Antibody Fv design against an Acidobacteriota PDZ domain-containing protein

The target is a PDZ domain-containing protein from Acidobacteriota, possibly one domain of a longer chain. Its sequence is: MPSYADSSDGLKLDGVREGSPAEKAGLKAGDKVVKLAGRDVRNVYDYTQALSEMKAGQEYEVEVLRDGQRLTFKITPAVRK

The starting antibody Fv is: VH: EVQLVESGGGLVQPGGSLRLSCAASGFTFGKSSMHWVRQAPGKGLEWVAAIAILLRNTYYADSVKGRFTISADTSKNTAYLQMNSLRAEDTAVYYCSRIDPPNLTMVWGQGTLVTVSS VL: DIQMTQSPSSLSASVGDRVTITCRASQDISRFLAWYQQKPGKAPKLLIYSADKLESGVPSRFSGSRSGTDFTLTISSLQPEDFATYYCQQQNNFTTTFGQGTKVEIK

This is the structural model for those sequences.
Amino acid sequence: MPSYADSSDGLKLDGVREGSPAEKAGLKAGDKVVKLAGRDVRNVYDYTQALSEMKAGQEYEVEVLRDGQRLTFKITPAVRK
Amino acid sequence: EVQLVESGGGLVQPGGSLRLSCAASGFTFGKSSMHWVRQAPGKGLEWVAAIAILLRNTYYADSVKGRFTISADTSKNTAYLQMNSLRAEDTAVYYCSRIDPPNLTMVWGQGTLVTVSS
Amino acid sequence: DIQMTQSPSSLSASVGDRVTITCRASQDISRFLAWYQQKPGKAPKLLIYSADKLESGVPSRFSGSRSGTDFTLTISSLQPEDFATYYCQQQNNFTTTFGQGTKVEIK
């Protein structure tokens, strides 16, 4: 089966919690995360590796595909809950 | 040693609500993903919900969307599953579990029984 | 969601038999598949992770393999303690769906 650009790589967000770092950054349900904290994200393994390297209270870049467009946001993991 | 202990199961009437808790220890809770998996009597394993705690992105099985809410409290190292509008088909043992990022291994709790019956 | 089609749903075998259980993913999941053993009244026990890596403490008669989206759990010589239900689980995304299970029964 041929693979097309943008076809299956990335981690889709099904939802973000109200008040969460993802919501505050401007991420939305349906976004496909393709880069986080400098790491390319193709799947949950890449996503969780990026999370393991991040620190609460520090700002990072996140890139997503949304409606065929690549967008970049700034995200800061919460220091608290 | 990683430990996950579920609690909060019980008997509830259809349409009712119940909150399950998963107390976690032995790992960095805030950087983990936590999952709920259920098993109806005599049936297979069914994934229910997940939360990646650091950024709070959430995922739900279609069968529970709009009725169940997964959450986590990092000050208590505890994940929760709020179950609303319960139906008979939600009767199951509910396990919490954690996927270890380096090896993608899943650690399971012992489960808590939820019975939805009139 | 990624569908995991597991087969067979049950099988009967004798001690010493070679047993093969398969799972097919509805789309590419790379190597992110786990195999579990479950006995009645117990939580599932991890056997294989990342398609072919043996979990610590699991006997070497268990092995896993991958060909594209087809995954296989093999028990090279079935032992009495191996009569159980086996599940695959894909872990390529956070919606970590399971196969339907395979019950391995004594013949």

The site spans a strand from L11 to V16, the adjoining R17 and S20, and a helix bearing V44, Y45, Y47, T48 and L51, with M54, I75 and P77 nearby. Target residues have no prefix, while H: and L: mark the binder's heavy and light chains, each numbered sequentially. All structures and outcomes here are computed predictions, not measurements. Each variant is made from and compared with the baseline, the best design so far.

H:L55I changes a CDR-H2 leucine that rests against L36, L51, I75 and P77. The variant is predicted to bind worse. It has no reliable pose, so a poor fit of isoleucine's branched shape is only a guess.

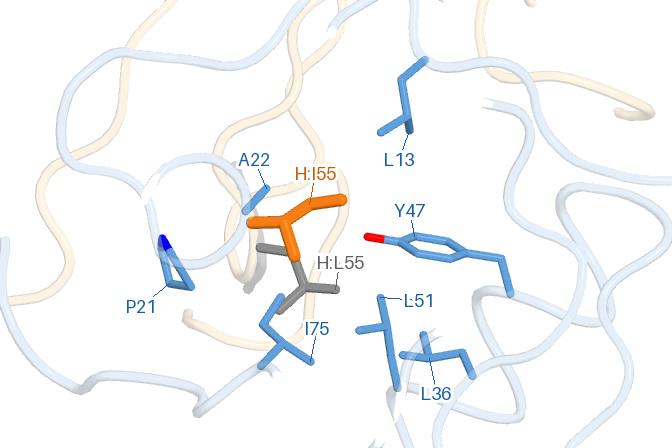
H:L55I near L36, L51 and I75, with the old side chain gray, the new one orange and target residues blue. The close-ups each come from a single predicted structure, whose polar contacts are dashed; only those that persist from model to model count as bonds in the text.

H:L55K puts lysine in place of the same leucine, among the same nonpolar neighbours. Predicted binding is far weaker. The pose is again uncertain, but burying a charge there would probably be costly.

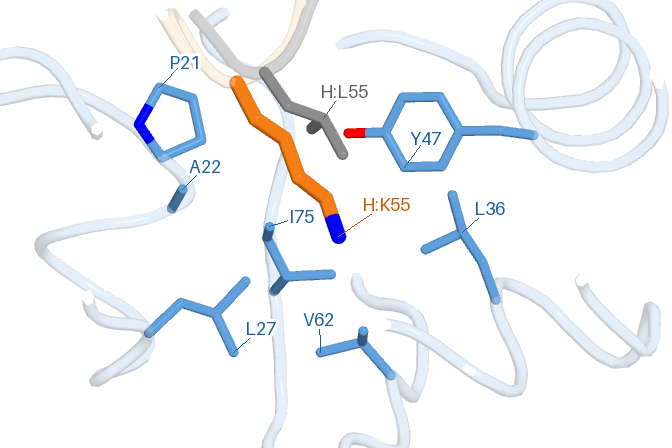
H:L55K, laid onto the baseline pose, with L27, L36 and I75.

H:T58R replaces a CDR-H2 threonine that touches R17 and shares a backbone hydrogen bond with G15. It comes out behind in the prediction. No dependable pose shows why, though repulsion from R17 is plausible.

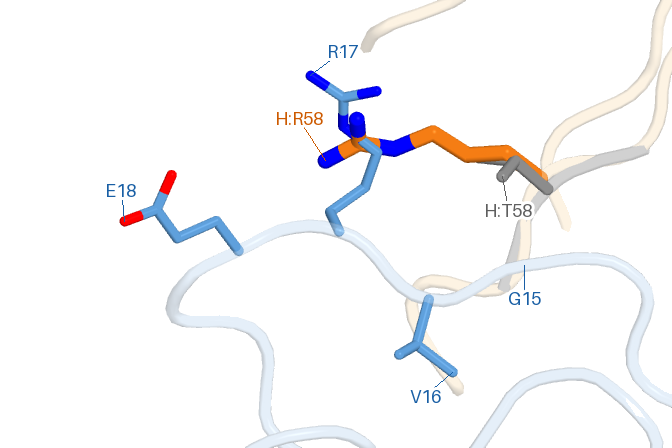
H:T58R, laid onto the baseline pose, with G15, V16 and R17.

H:R56Y comes with L:N92H. The CDR-H2 arginine lies against R17 and S20 and makes a backbone hydrogen bond with R17, while the CDR-L3 asparagine makes one with V44. Predicted binding is about the same, and the baseline stays. The histidine keeps its bond, as main-chain contacts often allow. The tyrosine keeps the packing without the bond, and H:T58 loses touch with R17.

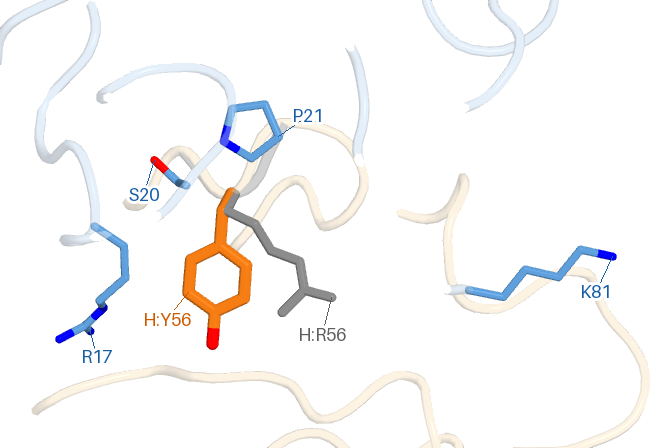
H:R56Y with R17, S20 and P21.

H:K31G is paired with L:F94Y. The CDR-H1 lysine touches S52 and hydrogen-bonds to the backbone of S52 and M54, and the CDR-L3 phenylalanine contacts L11, V44, Y47 and T48. The pair is predicted to bind better and becomes the baseline. The glycine only grazes the helix, the tyrosine keeps L11, V44 and Y47, and H:L55 leaves L36. These contacts do not explain the gain, and neither substitution can be credited alone.

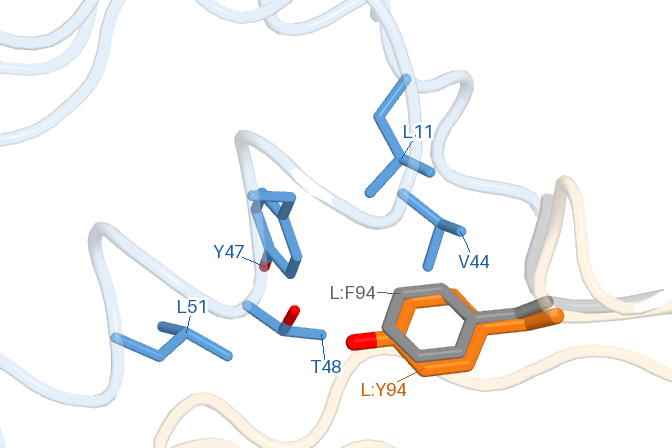
L:F94Y with L11, V44 and Y47.

H:N57T alters a CDR-H2 asparagine that sits against L13 and Y47 and hydrogen-bonds to Y47. The variant comes out far behind in the prediction. Threonine keeps only L13, and H:Y59 loses its bond to the K12 backbone. In this setting, the shorter side chain seems unable to reach Y47.

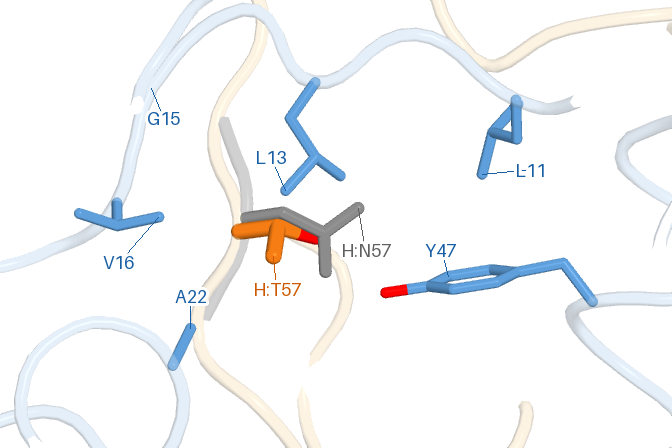
H:N57T with L13, G15 and Y47.

H:A52E enlarges a CDR-H2 alanine that scarcely reaches Y47. Predicted binding is stronger, and the substitution is kept. Glutamate lies against Y47 and hydrogen-bonds to it, probably giving the tyrosine hydroxyl a good acceptor. D14 also gains a salt bridge with framework residue H:K65 and a bond to the H:Y60 backbone. Together these appear to outweigh the lost backbone bonds to R17 and K12 and the lost packing of H:N57 against Y47.

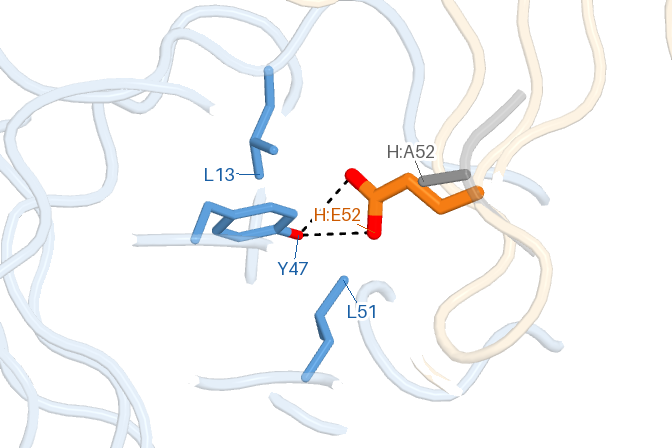
H:A52E with L13, Y47 and L51.

H:Y59H and L:D28Y change a CDR-H2 tyrosine lying over L13 and D14 and a CDR-L1 aspartate with no lasting contact. This variant is predicted to bind far worse. The histidine keeps only D14, which loses its links to H:Y60 and H:K65, and a bond from H:T74 to K81 also goes. New contacts of L:Y28 with D6 and H:P101 with T48 do not compensate. The smaller ring may support the strand poorly, though its effect is not isolated.

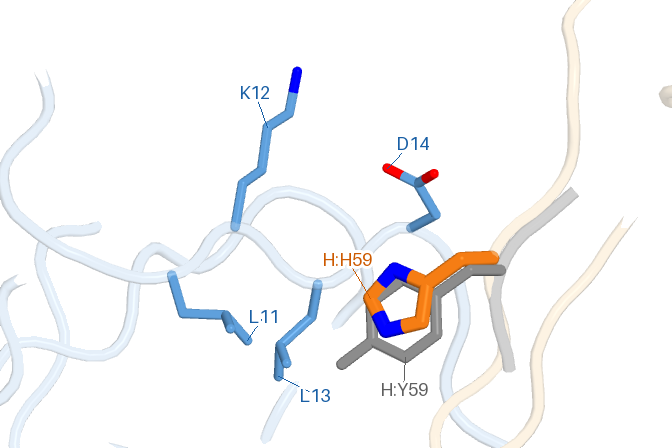
H:Y59H with L11, L13 and D14.

H:G30F and H:R56Q replace a CDR-H1 glycine that brushes L51 and the arginine, which now bonds to the K81 backbone. Predicted binding is weaker. The phenylalanine reaches M54, K55, A56 and P77, and the glutamine bonds to R17 and touches P21, but the pose shifts. H:L55 trades L51 and P77 for A22 and L27, and H:N57 loses its bond to Y47. The new contacts may come at the expense of better ones.

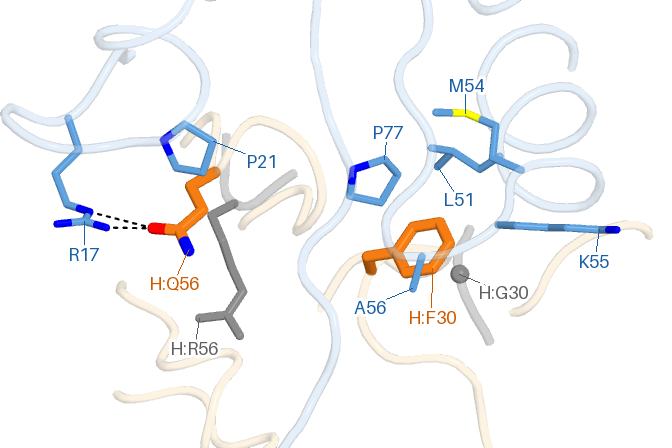
H:R56Q and H:G30F with R17, P21, M54 and P77.

L:N93Q lengthens a CDR-L3 asparagine that only skims V44. It comes out ahead in the prediction and joins the baseline. Glutamine hydrogen-bonds to the G10 backbone, probably because the extra methylene brings its amide within reach.

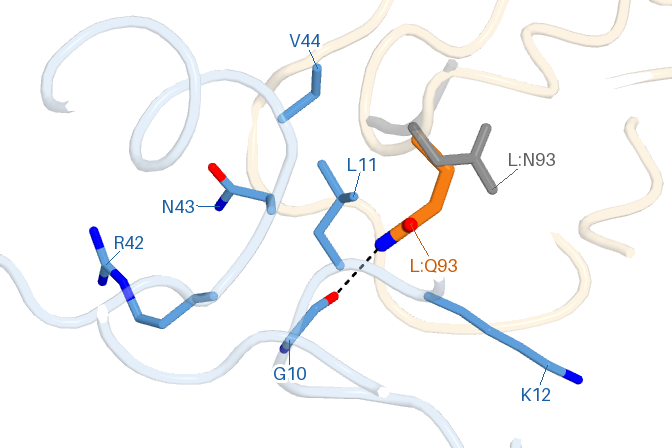
L:N93Q with G10, L11 and V44.

H:N57T returns alongside H:T58L. In this baseline the asparagine bonds to Y47, and the H:T58 backbone pairs with G15. The variant is predicted to bind better, and both substitutions carry forward. H:T57 touches L13 and this time bonds to Y47. H:L58 lies against G15 and V16 and forms backbone bonds with D14 and G15. The loop also gains backbone bonds from H:L55 to A22 and H:R56 to R17, and H:E52 reaches L51, although H:L55 leaves P21 and H:Y59 leaves D14. Given its earlier result alone, threonine's value seems to depend on its surroundings, perhaps on H:L58 or H:E52 seating the loop differently.

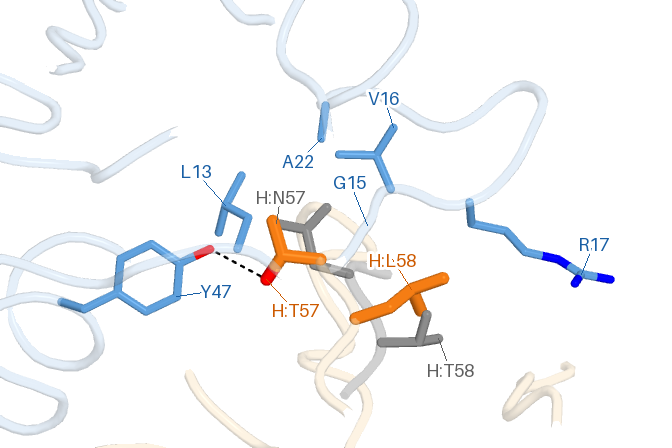
H:T58L and H:N57T with L13, G15, V16 and Y47.

L:R31K swaps a CDR-L1 arginine in faint contact with Y45. Predicted binding is essentially unchanged, so the baseline stands. Lysine makes no lasting contact, which suggests a peripheral position, and a new bond from L:Q93 to the S8 backbone brings no evident benefit.

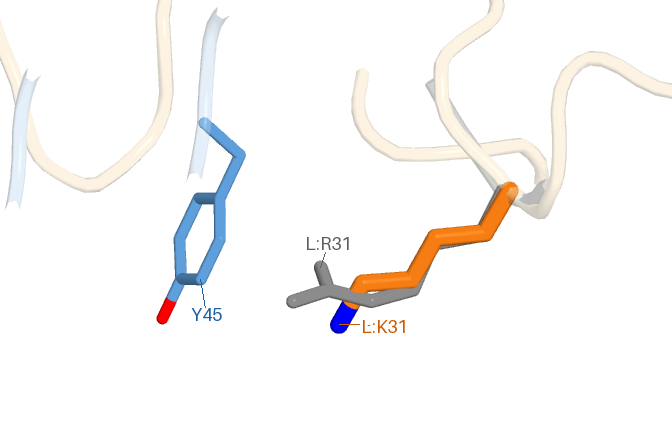
L:R31K with Y45.

H:F29D changes a CDR-H1 phenylalanine that has no stable contact with the target. The variant comes out level in the prediction and is not kept. Aspartate forms a salt bridge with R80, which may only repay the cost of taking water away from the charges.

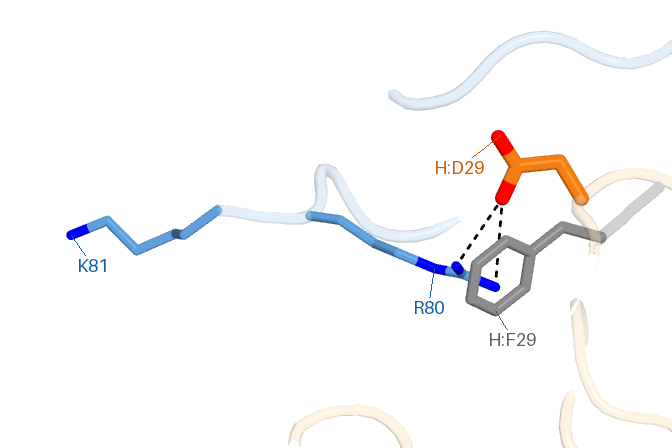
H:F29D with R80 and K81.

H:L54G and H:R56Y replace a CDR-H2 leucine touching L51 and P77 and the arginine beside R17 and S20. Predicted binding holds about steady, and neither is adopted. Tyrosine preserves the arginine's packing and backbone bond, while glycine hardly meets the target. The H:A72 backbone gains a bond to R17, but H:T57 loses its bond to Y47, and some packing on L11 and Y45 disappears. The contacts do not explain why these losses are tolerated.

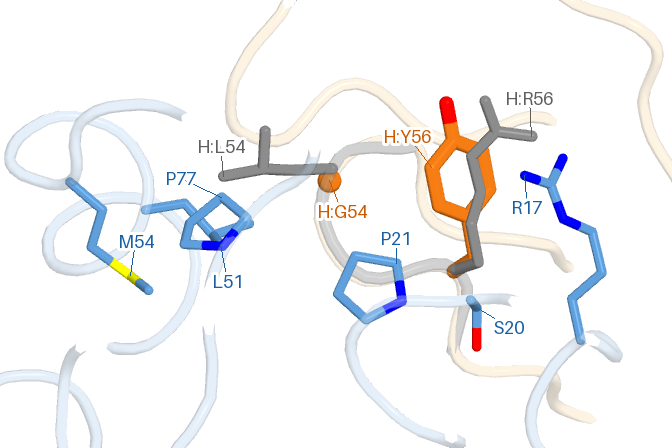
H:R56Y and H:L54G with R17, S20, L51 and P77.

H:T57A and L:Y94F each remove a hydroxyl, from the threonine that touches L13 and bonds to Y47 and from the tyrosine against L11, V44 and Y47. Predicted binding is far weaker. Phenylalanine keeps the same neighbours, but alanine only grazes L13 and G15, while H:L55 loses P77 and H:Y59 loses L11. The contacts point toward the alanine, although the tyrosine hydroxyl may matter too.

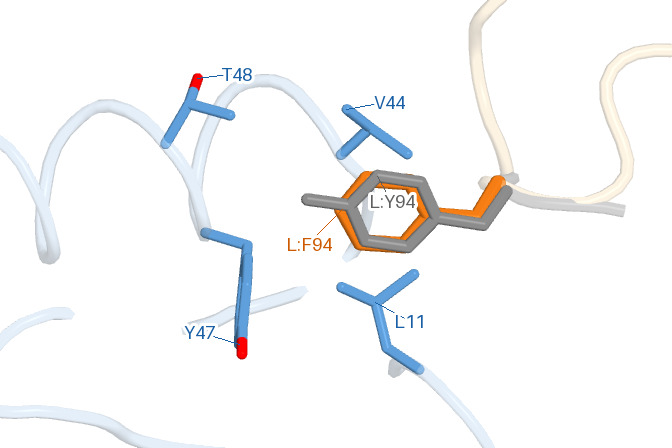
L:Y94F with L11, V44 and Y47.

H:T57I changes that threonine alone, at its place beside L13 and Y47. The variant is predicted to bind worse. Isoleucine touches both but cannot hydrogen-bond through its side chain. H:L58 loses its backbone bond with D14, and H:Y59 exchanges L11 for K12 and D14. A larger, nonpolar residue probably disturbs the loop's fit along the strand.

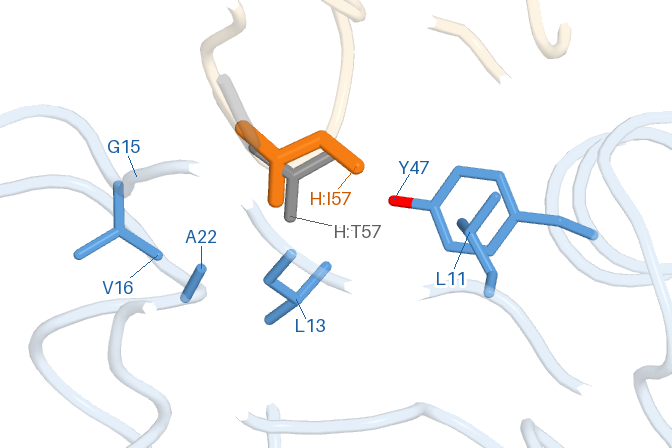
H:T57I with L13, G15 and Y47.

The best design carries H:K31G, H:A52E, H:N57T, H:T58L, L:N93Q and L:F94Y. It is predicted to bind far better than the start, and its interface is modelled with confidence. Its sequence is: VH: EVQLVESGGGLVQPGGSLRLSCAASGFTFGGSSMHWVRQAPGKGLEWVAAIEILLRTLYYADSVKGRFTISADTSKNTAYLQMNSLRAEDTAVYYCSRIDPPNLTMVWGQGTLVTVSS VL: DIQMTQSPSSLSASVGDRVTITCRASQDISRFLAWYQQKPGKAPKLLIYSADKLESGVPSRFSGSRSGTDFTLTISSLQPEDFATYYCQQQNQYTTTFGQGTKVEIK

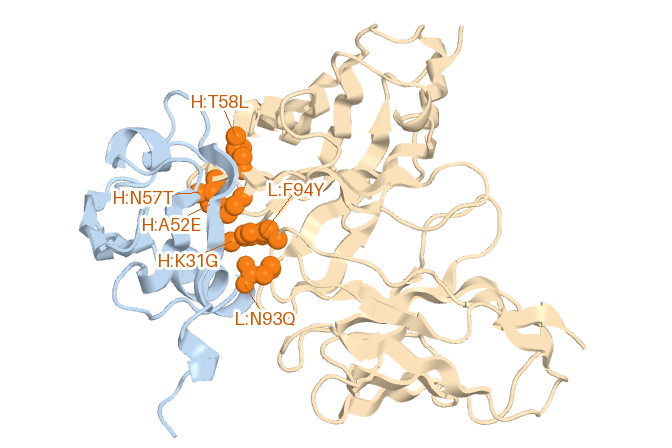
The whole final complex, with the target pale blue, the binder pale orange and side chains that differ from the start as orange spheres.

The predictions favor a binder whose CDR-H2 backbone pairs with D14, G15 and R17. Along that loop they favor glutamate at H:52 to bond with Y47, leucine at H:55 for the nonpolar patch around L51, I75 and P77, and small, polar threonine at H:57 in company with leucine at H:58. Tyrosine at H:59 covers L11 and L13, and lysine at H:65 pairs with D14. In CDR-L3 the favored design has glutamine at L:93 reaching the G10 backbone and tyrosine at L:94 against L11, V44 and Y47, while H:P101, H:L104 and L:F32 add nonpolar contact with the helix.

The predictions tolerate the substitutions tried at H:29, H:54, L:31 and L:92, as well as tyrosine at H:56. They disfavor isoleucine or lysine at H:55, arginine at H:58, isoleucine at H:57, and threonine there without the later changes around it. On the less direct evidence of paired substitutions, they also disfavor alanine at H:57, histidine at H:59 and added bulk at H:30.